# Mutating a nanobody against a ricin B lectin domain-containing protein

The target is a ricin B lectin domain-containing protein from Pseudomonadota.

Target sequence: MKNLTAVICLTLAVILGNVGHSHALQKRVVEIYLTNQLDDERGFCVDIKGHKTRAKIDRGLQAHTCYSYQGSISVDQGFDATELTKNKFFLPAFDVCMEAASSNGPTNLRLSPCRDEKLQGFEFQKAGTITPTRNRGLCLTVAGGNSRKGGGGSPVHLMRNLSLQPCGDSLSHLQRWATRDAN

Starting nanobody, numbered sequentially along the chain: QVQLQESGGGLVQAGGSLRLSCAASGNIDDIYAMGWYRQAPGKEREFVASIVFNIGPFYADSVKGRFTISRDNAKNTVYLQMNSLKPEDTAVYYCAVALSSRVDGPKDWDYWGQGTQVTVSS

This is the structural model for those sequences.
Amino acid sequence: MKNLTAVICLTLAVILGNVGHSHALQKRVVEIYLTNQLDDERGFCVDIKGHKTRAKIDRGLQAHTCYSYQGSISVDQGFDATELTKNKFFLPAFDVCMEAASSNGPTNLRLSPCRDEKLQGFEFQKAGTITPTRNRGLCLTVAGGNSRKGGGGSPVHLMRNLSLQPCGDSLSHLQRWATRDAN
Amino acid sequence: QVQLQESGGGLVQAGGSLRLSCAASGNIDDIYAMGWYRQAPGKEREFVASIVFNIGPFYADSVKGRFTISRDNAKNTVYLQMNSLKPEDTAVYYCAVALSSRVDGPKDWDYWGQGTQVTVSS
Repeated sequence: MKNLTAVICLTLAVILGNVGHSHALQKRVVEIYLTNQLDDERGFCVDIKGHKTRAKIDRGLQAHTCYSYQGSISVDQGFDATELTKNKFFLPAFDVCMEAASSNGPTNLRLSPCRDEKLQGFEFQKAGTITPTRNRGLCLTVAGGNSRKGGGGSPVHLMRNLSLQPCGDSLSHLQRWATRDAN
Repeated sequence: QVQLQESGGGLVQAGGSLRLSCAASGNIDDIYAMGWYRQAPGKEREFVASIVFNIGPFYADSVKGRFTISRDNAKNTVYLQMNSLKPEDTAVYYCAVALSSRVDGPKDWDYWGQGTQVTVSS
């Protein structure tokens, strides 16, 4: 190796460029997971139906085994952490917000463009429940019973219906949520 | 009623560090968020950092990478570790507490401390 200057320049550029660039440019994104793992060690996350790179936003939301075990949050499970403090459940990769289908319940969830819409308001309660601002008696709820198997994964991914149901202590294992980053 | 007591302010040279503390007392069971704001003379009060229950920490862009917020839930105390301090960090630092899940701006904070002075000399 006859040219120490070239080696030094390459090494310094790679180290400095990678560290500063990656951390300064990204929004904080979190997955929203059920604190009870249920029947899978990966646990269940709020998830857009369909496959990762193509939004199936017209199919809505589900509970799906979390992807964070792979070291990163999947785009269809990634919520903007800042918008949660504004009562908005925003998925930046798809430019949509979680929306209640009705203020009365039980009711379904849908995905719509984010706007000043009261049906898009949800409170992440200190107890871990997620409730519509229009009706705090409803809680984001994973369906009880058996999980459905998805089309892929190793082990195969599991899915459950997700809806707004009456809050209840007997349902706490299906209605308590938390957030985490990829790390 | 919630009472807030800040401590740890003072005078420090640029490049130095300080650790602020804010202890909450009174009716503390409903605290949803704890945070820090600061106000320099002639300026509006600005957000510095917060811890929001179930969602985690948030930082103003001007302090990211230099300041770290943490919470001791057993003591209902929030800490602000301030490293690599600059003269522009000079301000009165206010602790704040929110009881509501919405924490979007200064009006969403329910209780405020009296403030602690931080002065960073060049």

All structures and binding outcomes here are computational predictions, not measurements.

## Y32Q/I55M

Of the two, the starting nanobody and its Y32Q/I55M variant, the better predicted binder is by far the starting nanobody, which remains the template. In CDR1, Y32 hydrogen-bonds to the backbone of target F124 and lies against F124 and K126. In CDR2, I55 rests on target L84 and bonds through its backbone to target R28. The variant cannot be placed reliably, so it is unclear whether the smaller, polar glutamine or the flexible methionine does more harm.

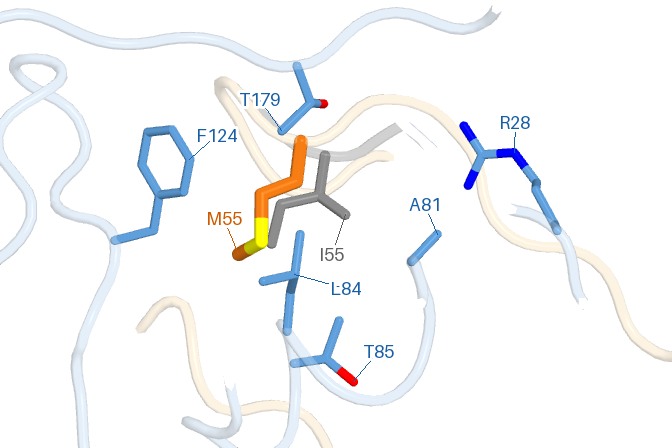
I55M, with the old side chain gray, the new one orange, and target residues including R28, L84 and F124 blue. Dashes in these pictures mark polar contacts in a single prediction; the text goes by what most predictions agree on, which may be fewer bonds.

## F58L

With F58L, predicted binding goes up, and the variant becomes the template. The CDR2 phenylalanine covers A81, T82 and T85 on a target helix, and leucine keeps A81 and T85. Elsewhere, binder S101 and V103 gain packing against target E123 and T85 respectively, and binder R71 no longer sits near the like charge of target K126. A smaller hydrophobic side chain may let the nanobody settle more comfortably.

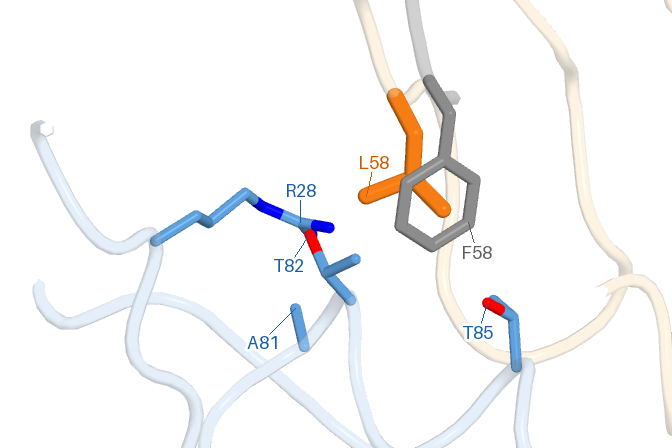
F58L beside target R28, A81, T82 and T85.

## I31A/V52T

The modelled grip of the I31A/V52T variant loosens, so the template stays. Alanine at CDR1 position 31 preserves the backbone hydrogen bond to target K126. In CDR2, V52 rests against target T85, whereas the similarly shaped but polar threonine only grazes it. Binder Y32 also loses its packing against target F124 and K126. Poorer packing is a plausible cause, though neither mutation is tested alone.

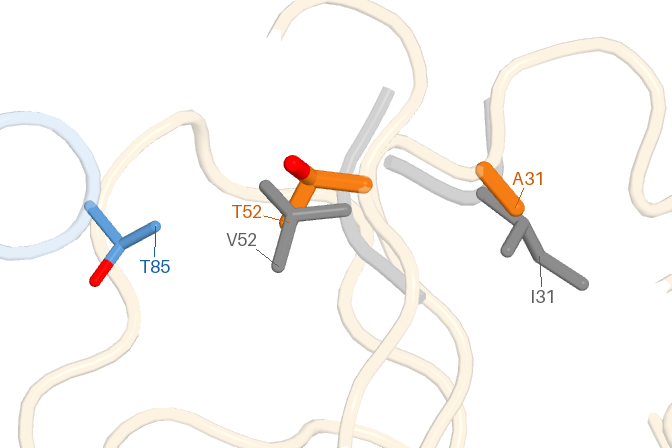
I31A/V52T, shown with target T85.

## V52N/S101R

Per the model, V52N/S101R probably lowers affinity, and it is not kept. Asparagine 52, like threonine, gives up most of valine's contact with target T85. In CDR3, S101 touches target E123 and hydrogen-bonds to N87; arginine keeps the first contact but bonds to target Q125 instead. Binder Y32 again loses packing against target F124, and new contacts from binder I55 and R102 apparently do not compensate.

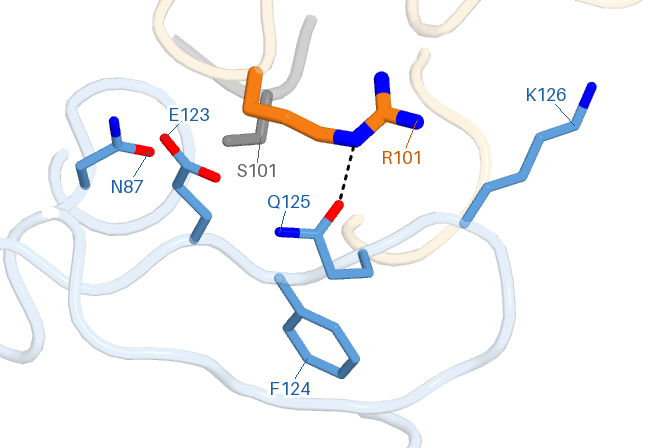
S101R among target N87, E123, F124, Q125 and K126.

## V52L/S101D

Between the template and V52L/S101D, the template is much the better predicted binder and is retained. The variant has no dependable bound structure. Leucine may be too long for the space valine occupies against target T85, and aspartate would put a negative charge beside target E123, but both explanations are inferred from the template.

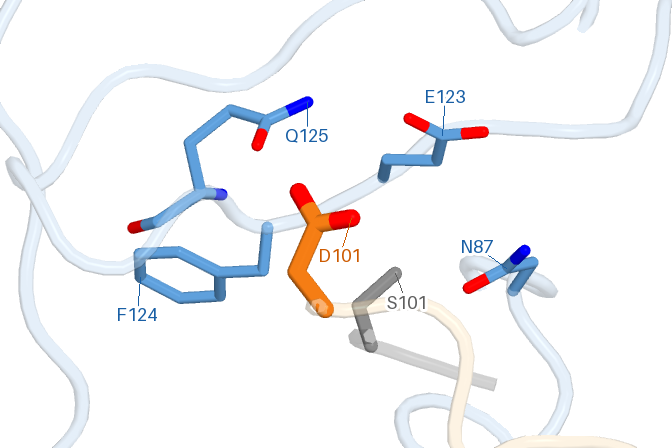
S101D laid onto the template's pose, near target N87, E123, F124 and Q125.

## R102S/D104L

Predicted binding goes down sharply with R102S/D104L, and both CDR3 mutations are dropped. In the template, R102 lies against target N87 and hydrogen-bonds to the backbone of target K86, while D104 forms a salt bridge with that lysine. Serine lacks arginine's reach, and leucine cannot pair with a charge. With no reliable placement for the variant, the contacts cannot show which matters more.

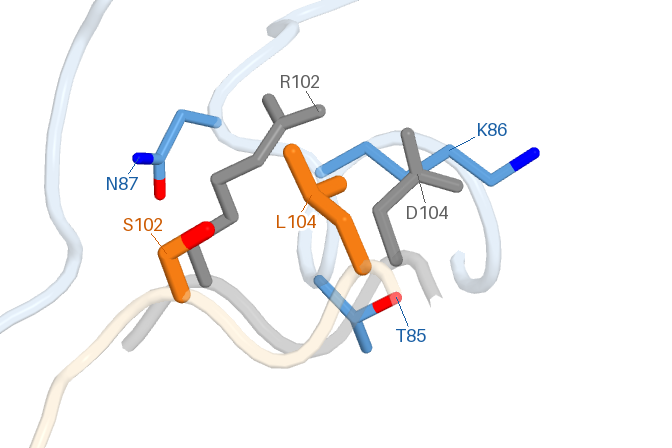
R102S/D104L opposite target T85, K86 and N87.

## D29V/S101I

The D29V/S101I variant is predicted to hold the target more loosely, leaving the template unchanged. Valine at CDR1 position 29 keeps the backbone hydrogen bond to target K126. Isoleucine 101 still touches target E123 but lacks serine's hydroxyl and its bond to N87, and binder R102 loses its bond to the target K86 backbone. Added bulk may disturb this polar stretch of CDR3, although D29V could contribute.

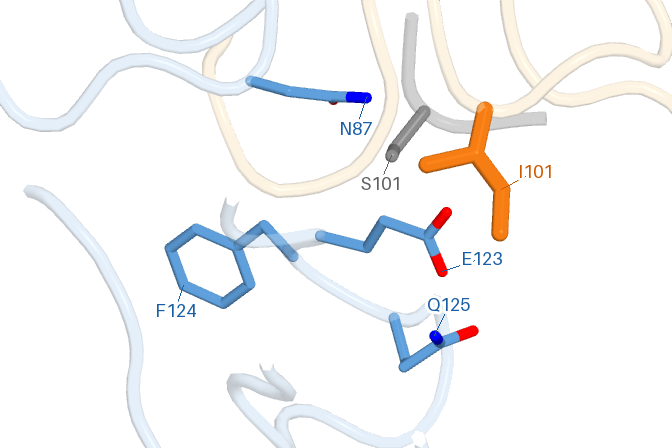
S101I beside target N87, E123, F124 and Q125.

## N54H/D104G

According to the model, N54H/D104G probably boosts affinity, and both mutations enter the template. In CDR2, histidine keeps asparagine's contacts with target F124, Q125 and T179, and adds packing against K126 and a hydrogen bond to its backbone. Glycine 104 exchanges the salt bridge with target K86 for a main-chain hydrogen bond with T85. Either mutation may supply the gain, but the salt bridge appears dispensable here.

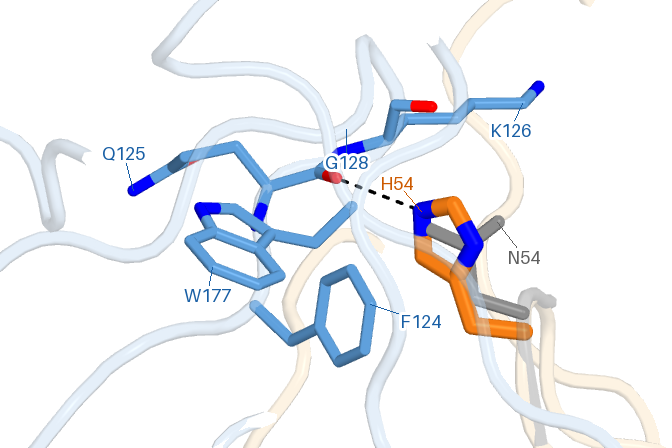
N54H with target F124, Q125, K126, G128 and W177.

## H54Y/S101R

Of the template and the H54Y/S101R variant, the template is predicted to bind far better and stays in place. Tyrosine 54 reaches further than histidine, touching target A127, G128 and A178, but loses the bond to the Q125 backbone. Arginine 101 touches target E123 and bonds to N87 through its own backbone. Meanwhile, binder I31 and Y32 lose their hydrogen bonds to target K126 and F124. The larger side chains seem to gain contact at the expense of CDR1.

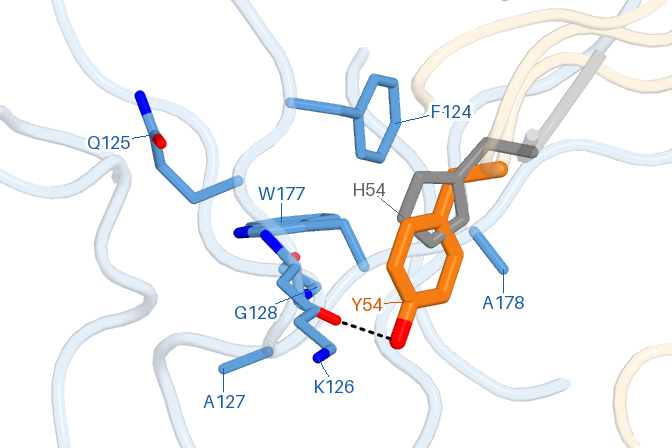
H54Y with target F124 through G128, W177 and A178.

## Y32M/V103T

With Y32M/V103T, computed binding goes up, giving a new template. Methionine forgoes tyrosine's hydrogen bond to target F124 but lies along F124, Q125 and K126. Threonine 103 keeps the main-chain bond with target T85 without valine's packing. Binder H54 also gains hydrogen bonds to the backbones of target G128 and T179, suggesting that the pair lets CDR2 seat more closely.

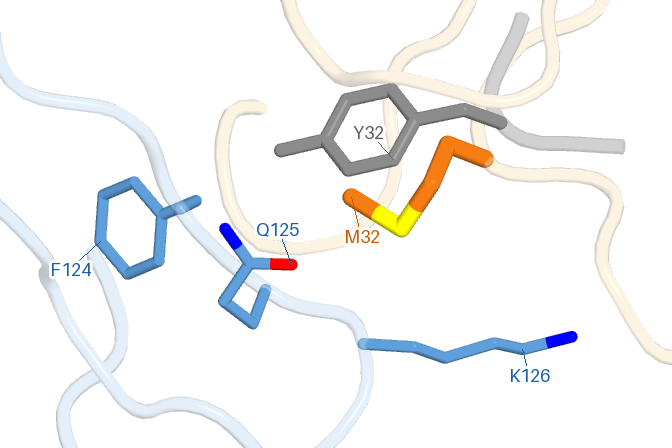
Y32M against target F124, Q125 and K126.

## I28E/F53V

The predicted grip of the I28E/F53V variant tightens, and both mutations are carried forward. CDR1 position 28 only brushes target K126 before and after, and valine at CDR2 position 53 rests against that lysine as phenylalanine does. The contacts do not explain the gain, though longer-range attraction between glutamate and lysine is possible.

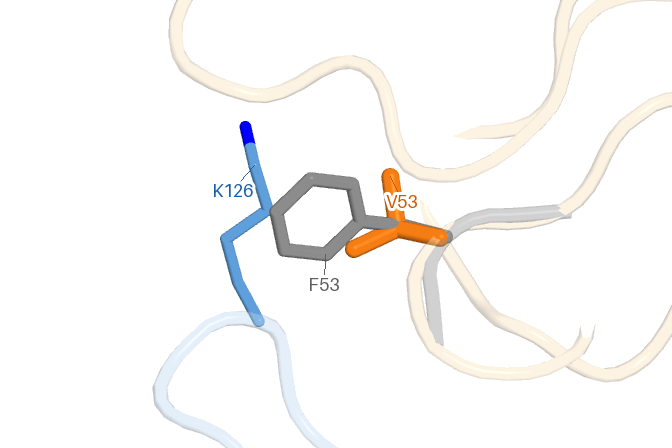
F53V next to target K126.

## P57E/S100H

Per the model, P57E/S100H probably leaves affinity about the same, and the template is kept. CDR2 position 57 bonds to target R28 through its backbone, whether it is proline or glutamate. In CDR3, histidine loses serine's hydrogen bond to target E123 and scarcely meets that residue. Either this bond contributes little or its loss is offset, perhaps by placing glutamate near the target's arginine.

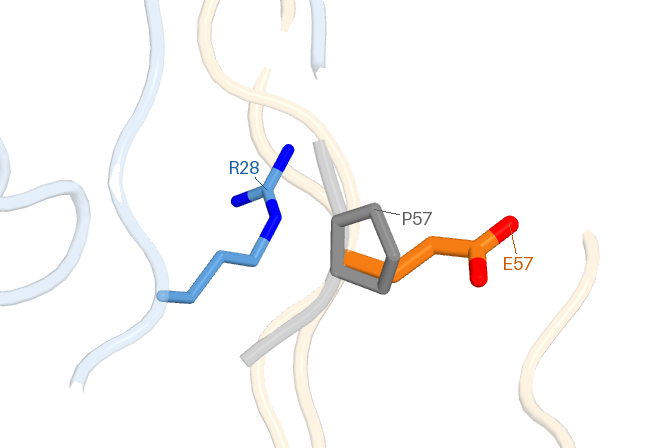
P57E next to target R28.

## D30Y/L58V

Of the template and D30Y/L58V, neither is clearly the better predicted binder, so the template stands. CDR1 position 30 makes only glancing contact with target K126 as either residue. L58 spans target A81, T82 and T85 in this template, while the shorter valine reaches only T82. The helix seems to tolerate a smaller aliphatic partner.

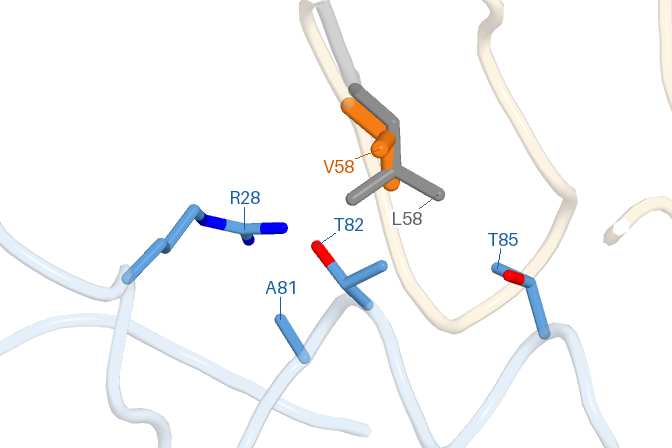
L58V facing target R28, A81, T82 and T85.

## P57W/R102S

Expected binding falls steeply with P57W/R102S, and the variant is set aside. In the template, the P57 backbone bonds to target R28 and R102 leans on target N87; the variant yields no trustworthy arrangement. Both variants containing R102S behave this way, which suggests the arginine matters, although each also carries another mutation, here a bulky tryptophan.

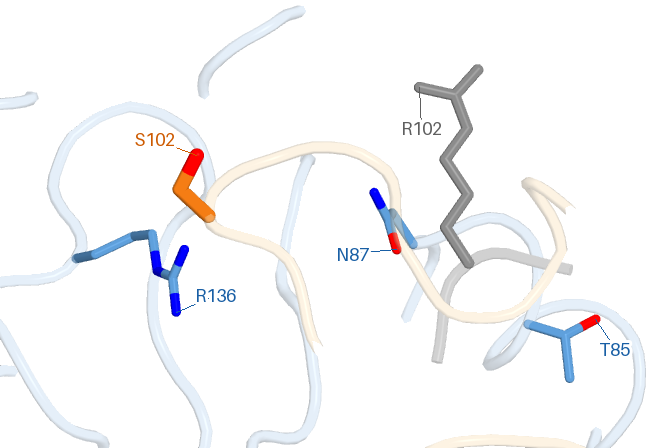
R102S laid onto the template's pose, with target T85, N87 and R136.

## H54G/P57T

The modelled hold of H54G/P57T on the target loosens, and the template remains. Glycine 54 keeps a backbone hydrogen bond to target T179 but loses histidine's packing against F124 and G128 and its bonds to the Q125, K126 and G128 backbones. Threonine 57 preserves the bond to target R28, so removal of the histidine ring is the likelier cause.

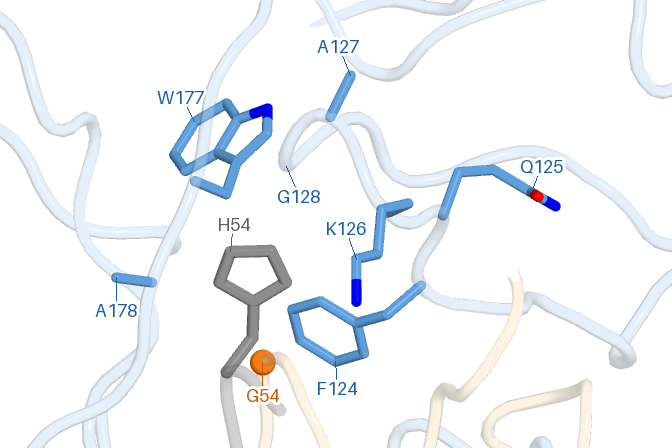
H54G with target F124 through G128, W177 and A178.

## I55L/L58D

The model indicates that I55L/L58D probably lowers affinity greatly, and it is not adopted. Leucine 55 retains isoleucine's contacts with target R28, L84 and F124 but loses T85. Aspartate 58 replaces leucine's packing across the target helix with a hydrogen bond to T82. That bond may be poor compensation for lost packing and for drawing a charged group away from water.

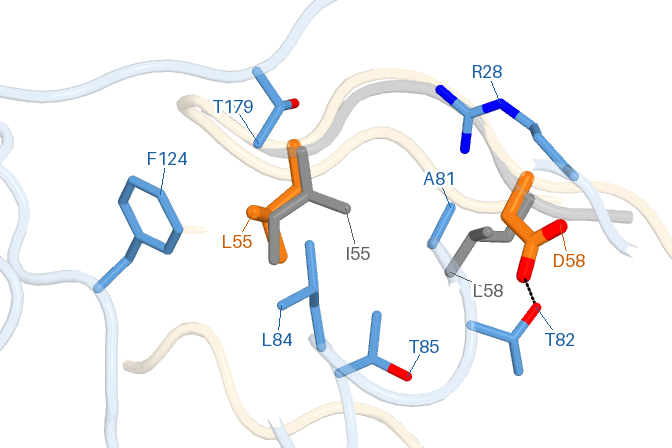
I55L/L58D among target R28, A81, T82, L84, T85, F124 and T179.

## L58F/S100L

Between the template and L58F/S100L, the template is by far the better predicted binder. The variant shifts on the target, and phenylalanine 58 leaves the helix, merely brushing target Q26. Leucine 100 loses serine's bond to target E123 and finds no lasting partner. Binder I31 and S101 also lose their bonds to target K126 and F124. The result agrees with the earlier preference for leucine at 58, though S100L may share responsibility.

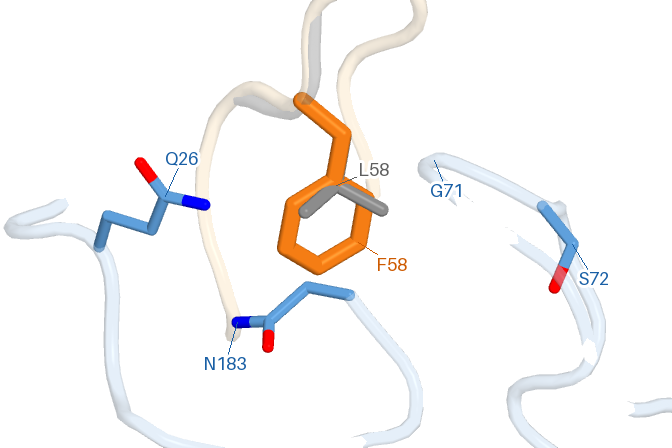
L58F with the template laid onto the new pose, near target Q26, G71, S72 and N183.

## The resulting nanobody

The best design carries I28E/Y32M/F53V/N54H/F58L/V103T/D104G. It is predicted to bind far better than the starting nanobody, with a confidently modelled interface.

Final sequence: QVQLQESGGGLVQAGGSLRLSCAASGNEDDIMAMGWYRQAPGKEREFVASIVVHIGPLYADSVKGRFTISRDNAKNTVYLQMNSLKPEDTAVYYCAVALSSRTGGPKDWDYWGQGTQVTVSS

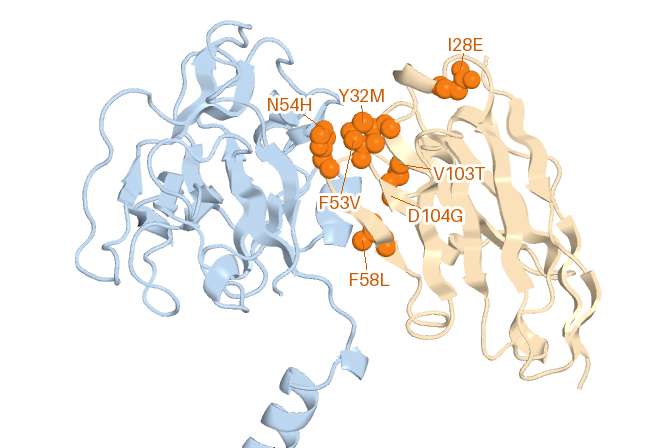
The final complex, with the target pale blue, the binder pale orange and the mutated side chains as orange spheres.

## What the target favors

Along the target's F124 to G128 segment, the predictions favor side chains that fit closely without crowding. Histidine at binder position 54 both packs and bonds to the exposed backbone, whereas variants with glycine or tyrosine fare worse. Flexible, hydrophobic methionine at 32 and compact valine at 53 complete this patch, while the backbones of 29 and 31 bond to target K126.

Against the target helix from A81 to K86, the predictions favor modest aliphatic residues: valine at binder position 52, isoleucine at 55, and leucine or valine at 58. Variants with phenylalanine or aspartate at 58, or with polar or longer residues at 52, do less well.

In CDR3, they favor a small, polar serine at 101, arginine at 102 against target N87, and main-chain bonds from threonine 103 and glycine 104 to target T85. They argue against bulk or charge at 101 and against shortening 102 to serine. Only F58L is tested alone, so the other preferences are inferences from paired mutations.